Q: The target is the ATP-dependent Clp protease adapter protein ClpS: MHAPSEIRLTFNQDRPQSNEDDGSGLAVQEAKPILQAPPMYKVVLFNDDYTPMDFVVEVLETFFSLNRELATKIMLTVHTEGRAVCGLFTRDIAETKAMQVNQYARESQHPLLCEIEKDG

The starting binder is a nanobody, numbered sequentially along its chain: QVQLVESGGGLVQAGGSLRLSCAASGISVSNSFMAWYRQDPGKQRALVARISPRGRTYYDDSVKGRFTISRDNAKNTVHLQMNSLKPEDTAVYYCNAFDVDSAQMYWGQGTQVTVSS

In silico complex, binder last:
Amino acid sequence: MHAPSEIRLTFNQDRPQSNEDDGSGLAVQEAKPILQAPPMYKVVLFNDDYTPMDFVVEVLETFFSLNRELATKIMLTVHTEGRAVCGLFTRDIAETKAMQVNQYARESQHPLLCEIEKDG
Amino acid sequence: QVQLVESGGGLVQAGGSLRLSCAASGISVSNSFMAWYRQDPGKQRALVARISPRGRTYYDDSVKGRFTISRDNAKNTVHLQMNSLKPEDTAVYYCNAFDVDSAQMYWGQGTQVTVSS
């Protein structure tokens, strides 16, 4: 059996045990996915002086599945603080949400801007 | 392959009513922002009414209280009930859809509404 160091390869542990880690030059797949969550991304709306408030509420309700009360609260935060987080998603979902919102805003002739930011 | 087909336009006397219909194929009206726009000769299209996937409606101030947008998900159609029509409502009316998932916008060919004094 392989020596601990390679295992540390191995498992080792701490390190995230890499088992686990084994090693340079090798890629080892572990079967414990619950131990490592994927990176998450915030989807953020930014204030501007031209996009109507009711448009922002409809965007939040539709693309982020928020109820009216929470969507209105987040819209007000965008207005008062200049930006607000609309939701937290894996990277692919966050990118899709931002693209959908920006496309709808452009087609509706509004300058509303939506971007993603890594969480953490 | 997406089609929006308007019907229900025509000539009507001031004070009268018309109901426009938009039959959609290739997209689901329940998962789209659906809208009616109108265009006077020589002008840009202007939003008249919109209904969101959640059913929330918006109306331009010039038609508020007279026009009603509605959606029939089972028939995949959208309607604009136009009451108390005025000569200034004369325009070509276009059905419009923005499909939430594909992020694509689509237009119908338009239907003429003419309101005579």

A: All structures and changes in binding here are computed, and none is confirmed by measurement.

Q: The first variant is F98V, in the binder's CDR3, where the phenylalanine rests against the target's F63, Q103 and Y104. What happens to binding?

A: It likely drops sharply, and the starting design remains the incumbent. No reliable bound pose emerges. Valine is probably too small to cover the helical surface that the ring lies on.

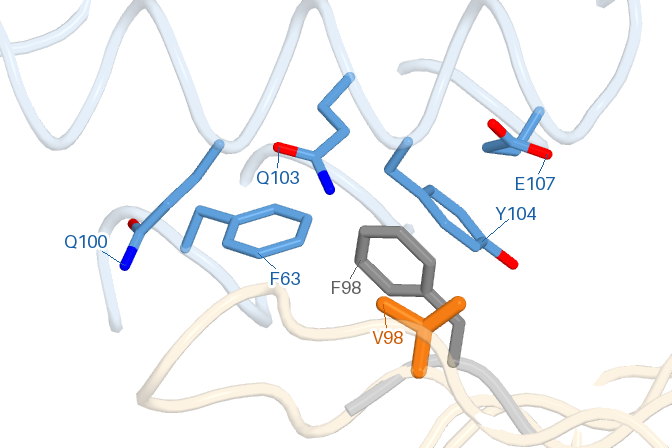
F98V near the target's F63, Q103 and Y104, with the old side chain gray, the new one orange and target residues blue. The close-ups each come from a single predicted structure, whose polar contacts are dashed; the text follows the consensus of the predictions, so the two can differ.

Q: In CDR2, the binder's R54 touches the target's E61 and hydrogen-bonds to the backbone of E61 and L66, while the binder's Y58 has no steady contact. Is the interaction likely to be reinforced by R54H+Y58F?

A: No, it is likely left about as is, and the incumbent stands. H54 still touches E61 but lacks the backbone bonds, and F58 only grazes the target's D54. Those bonds seem dispensable, although the paired substitutions could offset each other.

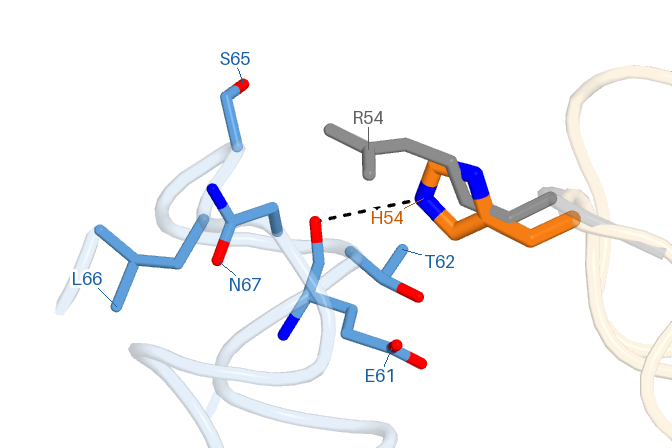
R54H near the target's E61 and L66.

Q: The binder's F33, in CDR1, sits against the target's T62, F63 and Y104. Is F33L expected to keep, gain or lose binding?

A: It is likely to keep it, and F33 stays. Leucine covers the same residues plus the target's E58. The binder's R50 and S52 also settle against E58, and its R56 against V57, while its D101 loses a backbone hydrogen bond to the target's Q100. A sizeable hydrophobic side chain apparently suffices here, even without a ring.

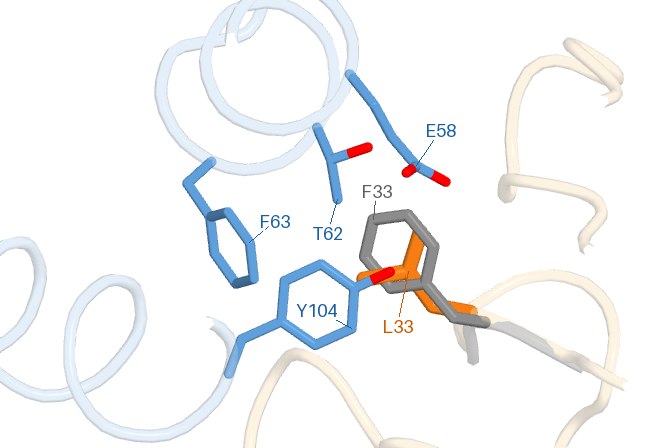
F33L near the target's E58, T62, F63 and Y104.

Q: The binder's M105, in CDR3, leans on the target's E107. Is binding lost with M105S?

A: No, it is predicted to improve, and this becomes the incumbent. Serine hydrogen-bonds to E107, and a small hydroxyl plausibly suits that carboxylate better than a greasy chain does. Elsewhere, the binder's F33 and S52 gain contact with the target's E58 and its R50 hydrogen-bonds to Y104, while its R56 stops packing against R68.

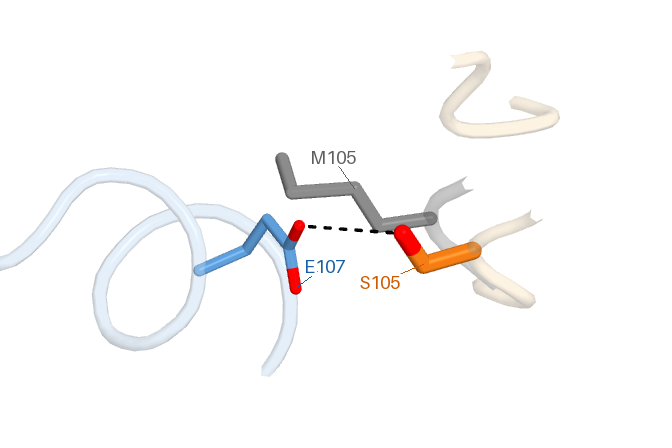
M105S beside the target's E107.

Q: In this incumbent, the binder's F98 lies against the target's Q103, Y104 and E107. What happens to binding with F98R?

A: It likely falls steeply, so F98 stays. The complex has no dependable pose. Although E107 offers an opposite charge nearby, a flexible, charged arginine probably cannot replace a flat, nonpolar ring.

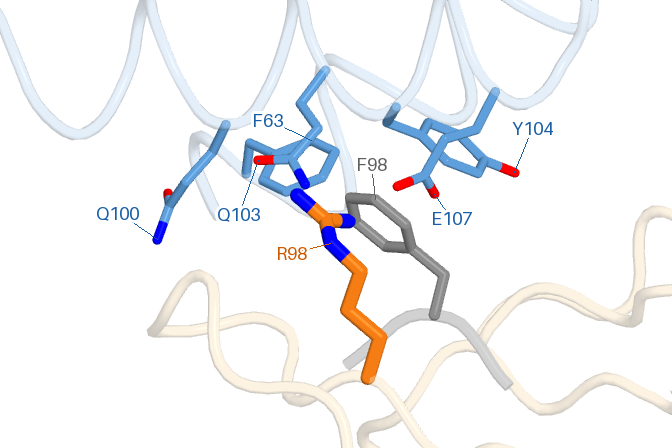
F98R near the target's Q103, Y104 and E107.

Q: The binder's S52, in CDR2, touches the target's E58 and hydrogen-bonds to it. Is S52L likely to reinforce the interaction?

A: No, it likely undermines it badly and is dropped. Leucine touches E58 but cannot hydrogen-bond through its side chain. The binder's R54 also loses its packing and backbone bond with the target's E61, suggesting that the extra bulk displaces the loop.

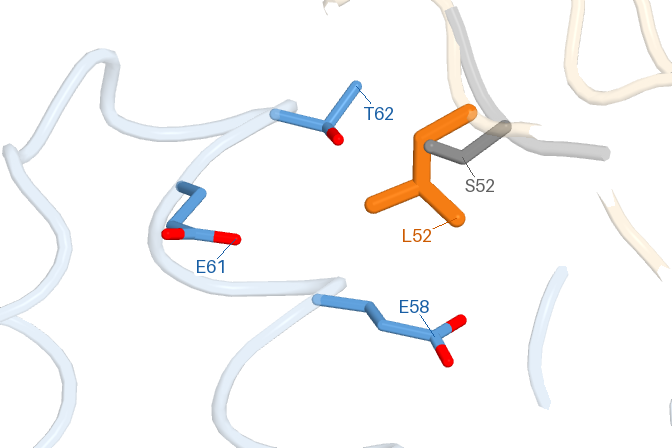
S52L near the target's E58, E61 and T62.

Q: In CDR3, the binder's N96 has no steady contact, and its F98 meets the target's Q103, Y104 and E107. Should N96D+F98S keep, gain or lose binding?

A: It is likely to lose a great deal, leaving the incumbent in place. No convincing pose is found. Removing the ring would fit the earlier results at position 98, but the effect of N96D cannot be separated out.

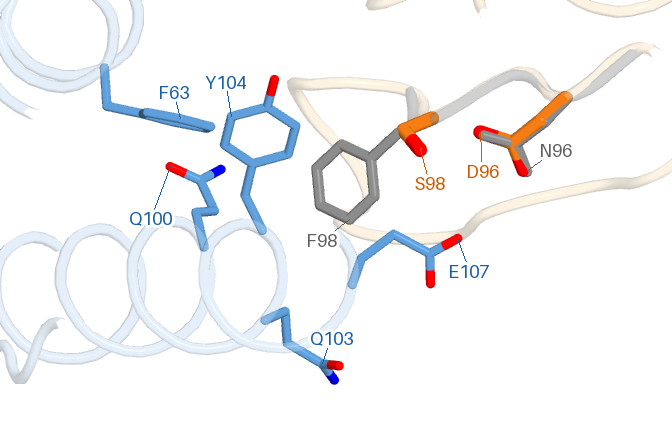
N96D+F98S laid onto the earlier design's pose, near the target's Q103, Y104 and E107.

Q: In CDR2, the binder's P53 rests on the target's T62. Its R56 forms a salt bridge with the target's E61 but sits near the like-charged R68. Is binding lost with P53V+R56S?

A: Yes, predicted binding declines, and neither substitution is kept. V53 still touches T62, and S56 hydrogen-bonds to R68. The salt bridge goes, however, as do the binder's F33 contact and S52 hydrogen bond with the target's E58. Losing proline's rigidity may shift the loop, but either substitution could be responsible.

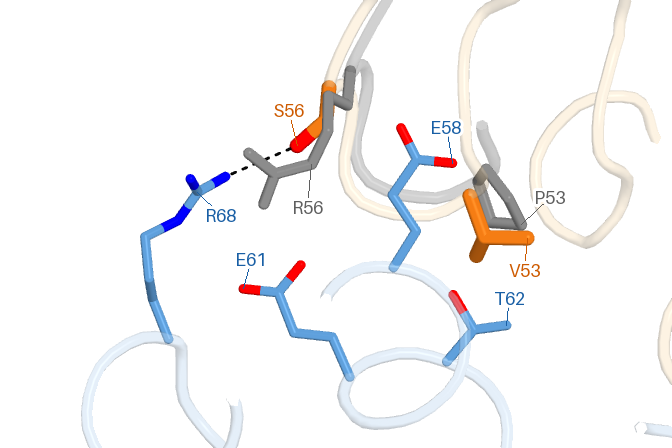
P53V+R56S near the target's E61, T62 and R68.

Q: The binder's R50, in CDR2, hydrogen-bonds to the target's Y104. What happens to binding with R50K?

A: It likely goes up, making this the incumbent. Lysine keeps the bond to Y104 and adds a salt bridge with the target's E58, which arginine made in the starting design. Its compact charged tip may be better at serving both partners at once.

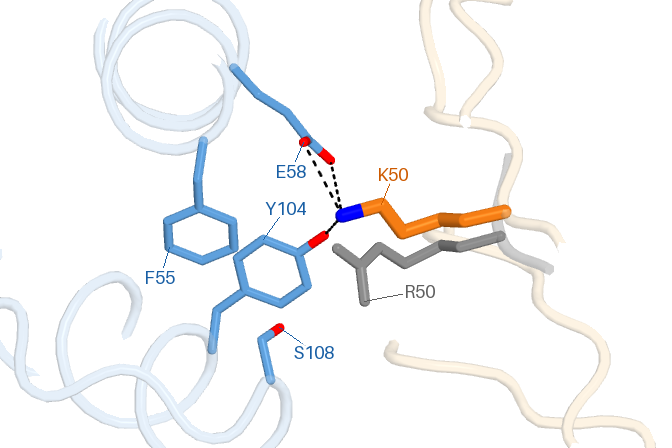
R50K near the target's E58 and Y104.

Q: The binder's F33 now touches the target's E58, T62, F63 and Y104, and its K50 links E58 and Y104. Is the interaction likely to be reinforced by F33H+K50R?

A: No, it is likely much undermined, with no trustworthy pose, and the incumbent holds. Earlier designs dock with R50, so suspicion falls on placing polar histidine in a patch that accepts phenylalanine or leucine. No variant tests F33H alone, though.

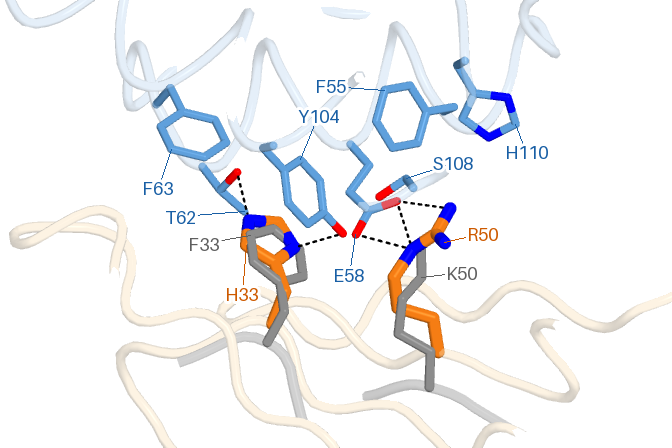
F33H+K50R near the target's E58, T62, F63 and Y104.

Q: F98Y adds a hydroxyl to the binder's ring that faces the target's Q103, Y104 and E107. Is it expected to keep, gain or lose binding?

A: It is likely to lose heavily, so phenylalanine remains. Tyrosine does dock, touching the target's F63, Q103 and Y104 and hydrogen-bonding to the backbone of Q100, but leaving E107. These contacts do not explain so large a drop. Perhaps accommodating the hydroxyl shifts the ring unfavorably.

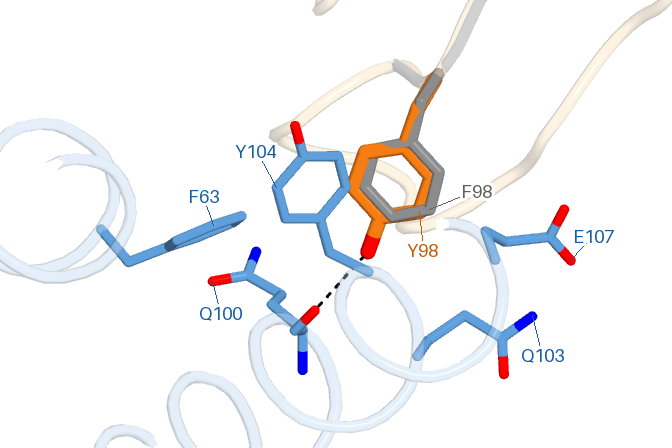
F98Y near the target's F63, Q100, Q103, Y104 and E107.

Q: The binder's R54 touches the target's E61 and hydrogen-bonds to the backbone of L66. Is binding lost with R54D?

A: Yes, it is predicted to decline sharply, and the variant is set aside. Aspartate makes no steady contact. Since the histidine variant fares adequately without the backbone bond, repulsion from the negative E61 is the likelier cause.

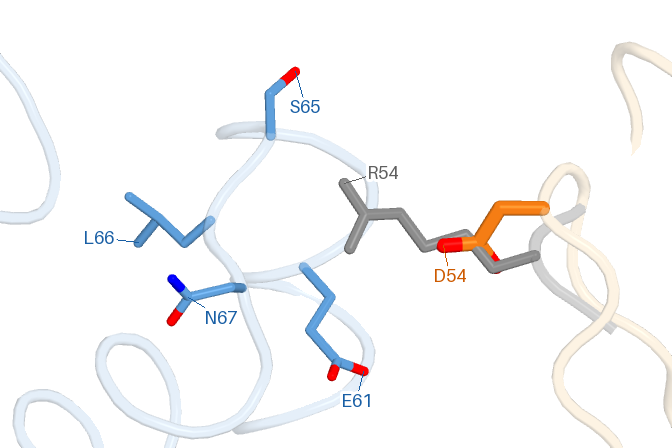
R54D near the target's E61 and L66.

Q: The binder's V100, in CDR3, nestles against the target's T62 and F63. What happens to binding with V100F?

A: It likely goes down a long way, so valine stays. Phenylalanine touches the same residues, while the binder's R54 loses its bond to the backbone of the target's L66. That alone hardly explains the drop, but the ring may be too bulky for the interface to seat well.

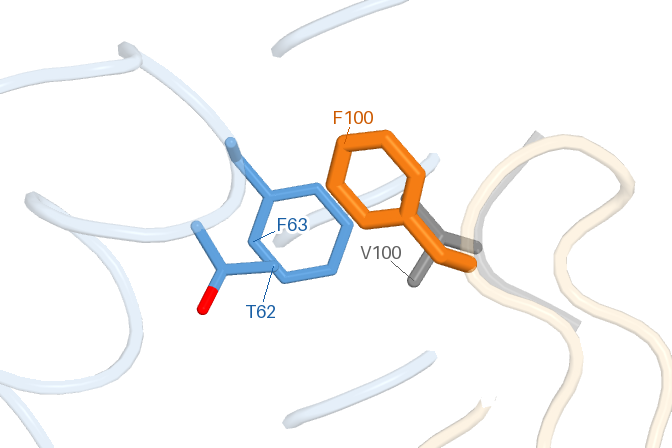
V100F beside the target's T62 and F63.

Q: The binder's R54 contacts the target's E61 and L66 backbone. Its R56 forms a salt bridge with E61 and presses against the positive R68. Is R54V+R56T likely to reinforce the interaction?

A: Yes, it likely does, and the pair enters the incumbent. V54 rests on E61 and T56 hydrogen-bonds to it. Relief of the repulsion with R68 may outweigh the lost salt bridge and backbone bond, though neither substitution can be credited alone.

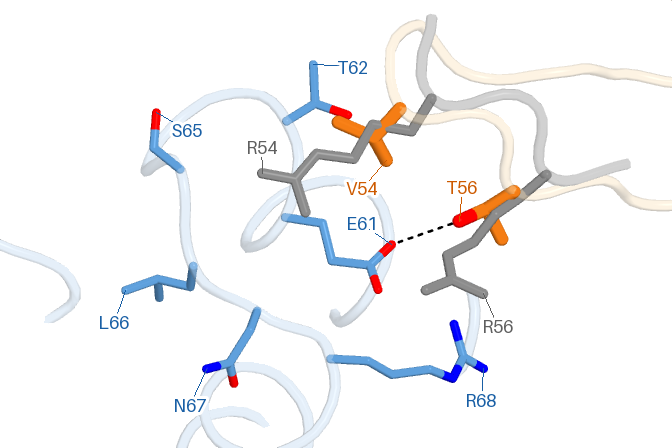
R54V+R56T near the target's E61, L66 and R68.

Q: The binder's F98 still lies on the target's Q103, Y104 and E107. Should F98L keep, gain or lose binding?

A: It is likely to lose much of it, and the incumbent is unchanged. No credible pose results. Leucine is tolerated at the binder's position 33, but hydrophobicity alone seems insufficient here. Taken with the tyrosine result, this suggests a need for a flat ring without a polar tip.

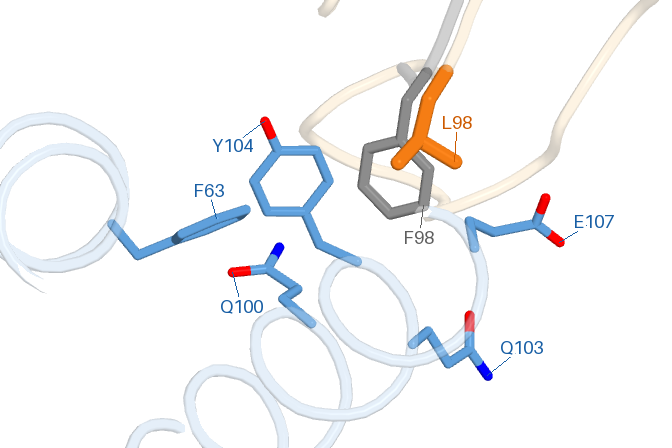
F98L near the target's Q103, Y104 and E107.

Q: The binder's T56 hydrogen-bonds to the target's E61. Is binding lost with T56S?

A: No, it is predicted to be roughly preserved, and threonine stays. Serine hydrogen-bonds to both E61 and the target's R68, so the methyl group appears unimportant. This also hints that P53V causes the decline in P53V+R56S, although the surrounding residues differ.

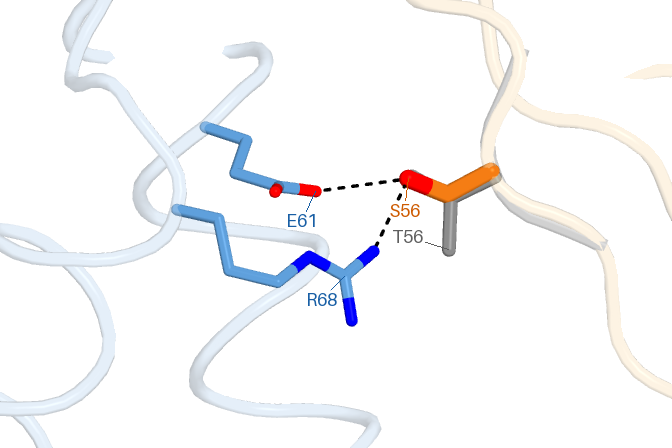
T56S near the target's E61 and R68.

Q: In CDR3, the binder's D101 hydrogen-bonds through its backbone to the target's Q100, and its S105 now simply touches the target's E107. What happens to binding with D101N+S105R?

A: It likely falls sharply, and neither is kept. N101 retains the backbone bond, while R105 packs against E107, forms a salt bridge with it and hydrogen-bonds to its backbone. These favorable-looking contacts do not explain the loss, which could come from either substitution.

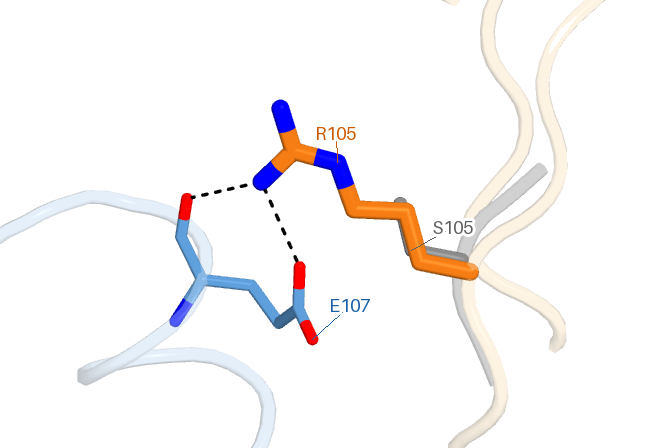
S105R beside the target's E107.

Q: Which design is best overall?

A: The one carrying R50K+R54V+R56T+M105S. It has a confidently modelled interface and is predicted to bind far better than the starting design: QVQLVESGGGLVQAGGSLRLSCAASGISVSNSFMAWYRQDPGKQRALVAKISPVGTTYYDDSVKGRFTISRDNAKNTVHLQMNSLKPEDTAVYYCNAFDVDSAQSYWGQGTQVTVSS

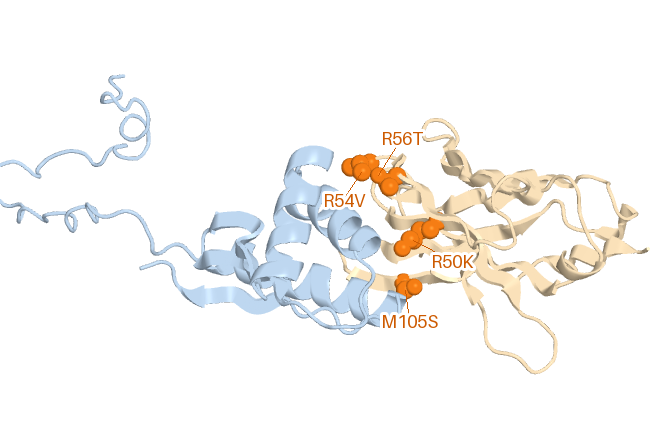
The whole final complex, with the target pale blue, the binder pale orange and the side chains that differ from the start as orange spheres.

Q: What does this target want from a binder?

A: The predictions favor a nonpolar center on the target's helices. The binder's F98, against the target's Q103, Y104 and E107, is the most demanding position tested, since every replacement fares far worse, even tyrosine. The binder's position 33 takes phenylalanine or leucine against T62, F63 and Y104, and position 100 prefers compact valine to a ring beside F63. The backbones of the binder's V100 and D101 bond to the target's Q100, and its A103, never varied, rests on M99, Q100 and Q103.

Around that center, the predictions favor lysine at binder position 50, linking the target's E58 and Y104, and mostly small side chains elsewhere. These are serine at 52, proline at 53 on T62, valine at 54 paired with threonine or serine at 56 beside E61, and serine at 105 by E107.

They argue against bulk at binder positions 52 and 100, negative charge at 54 and, less certainly, histidine at 33 or arginine at 56 next to the target's R68. An added salt bridge or hydrogen bond does not by itself ensure better predicted binding.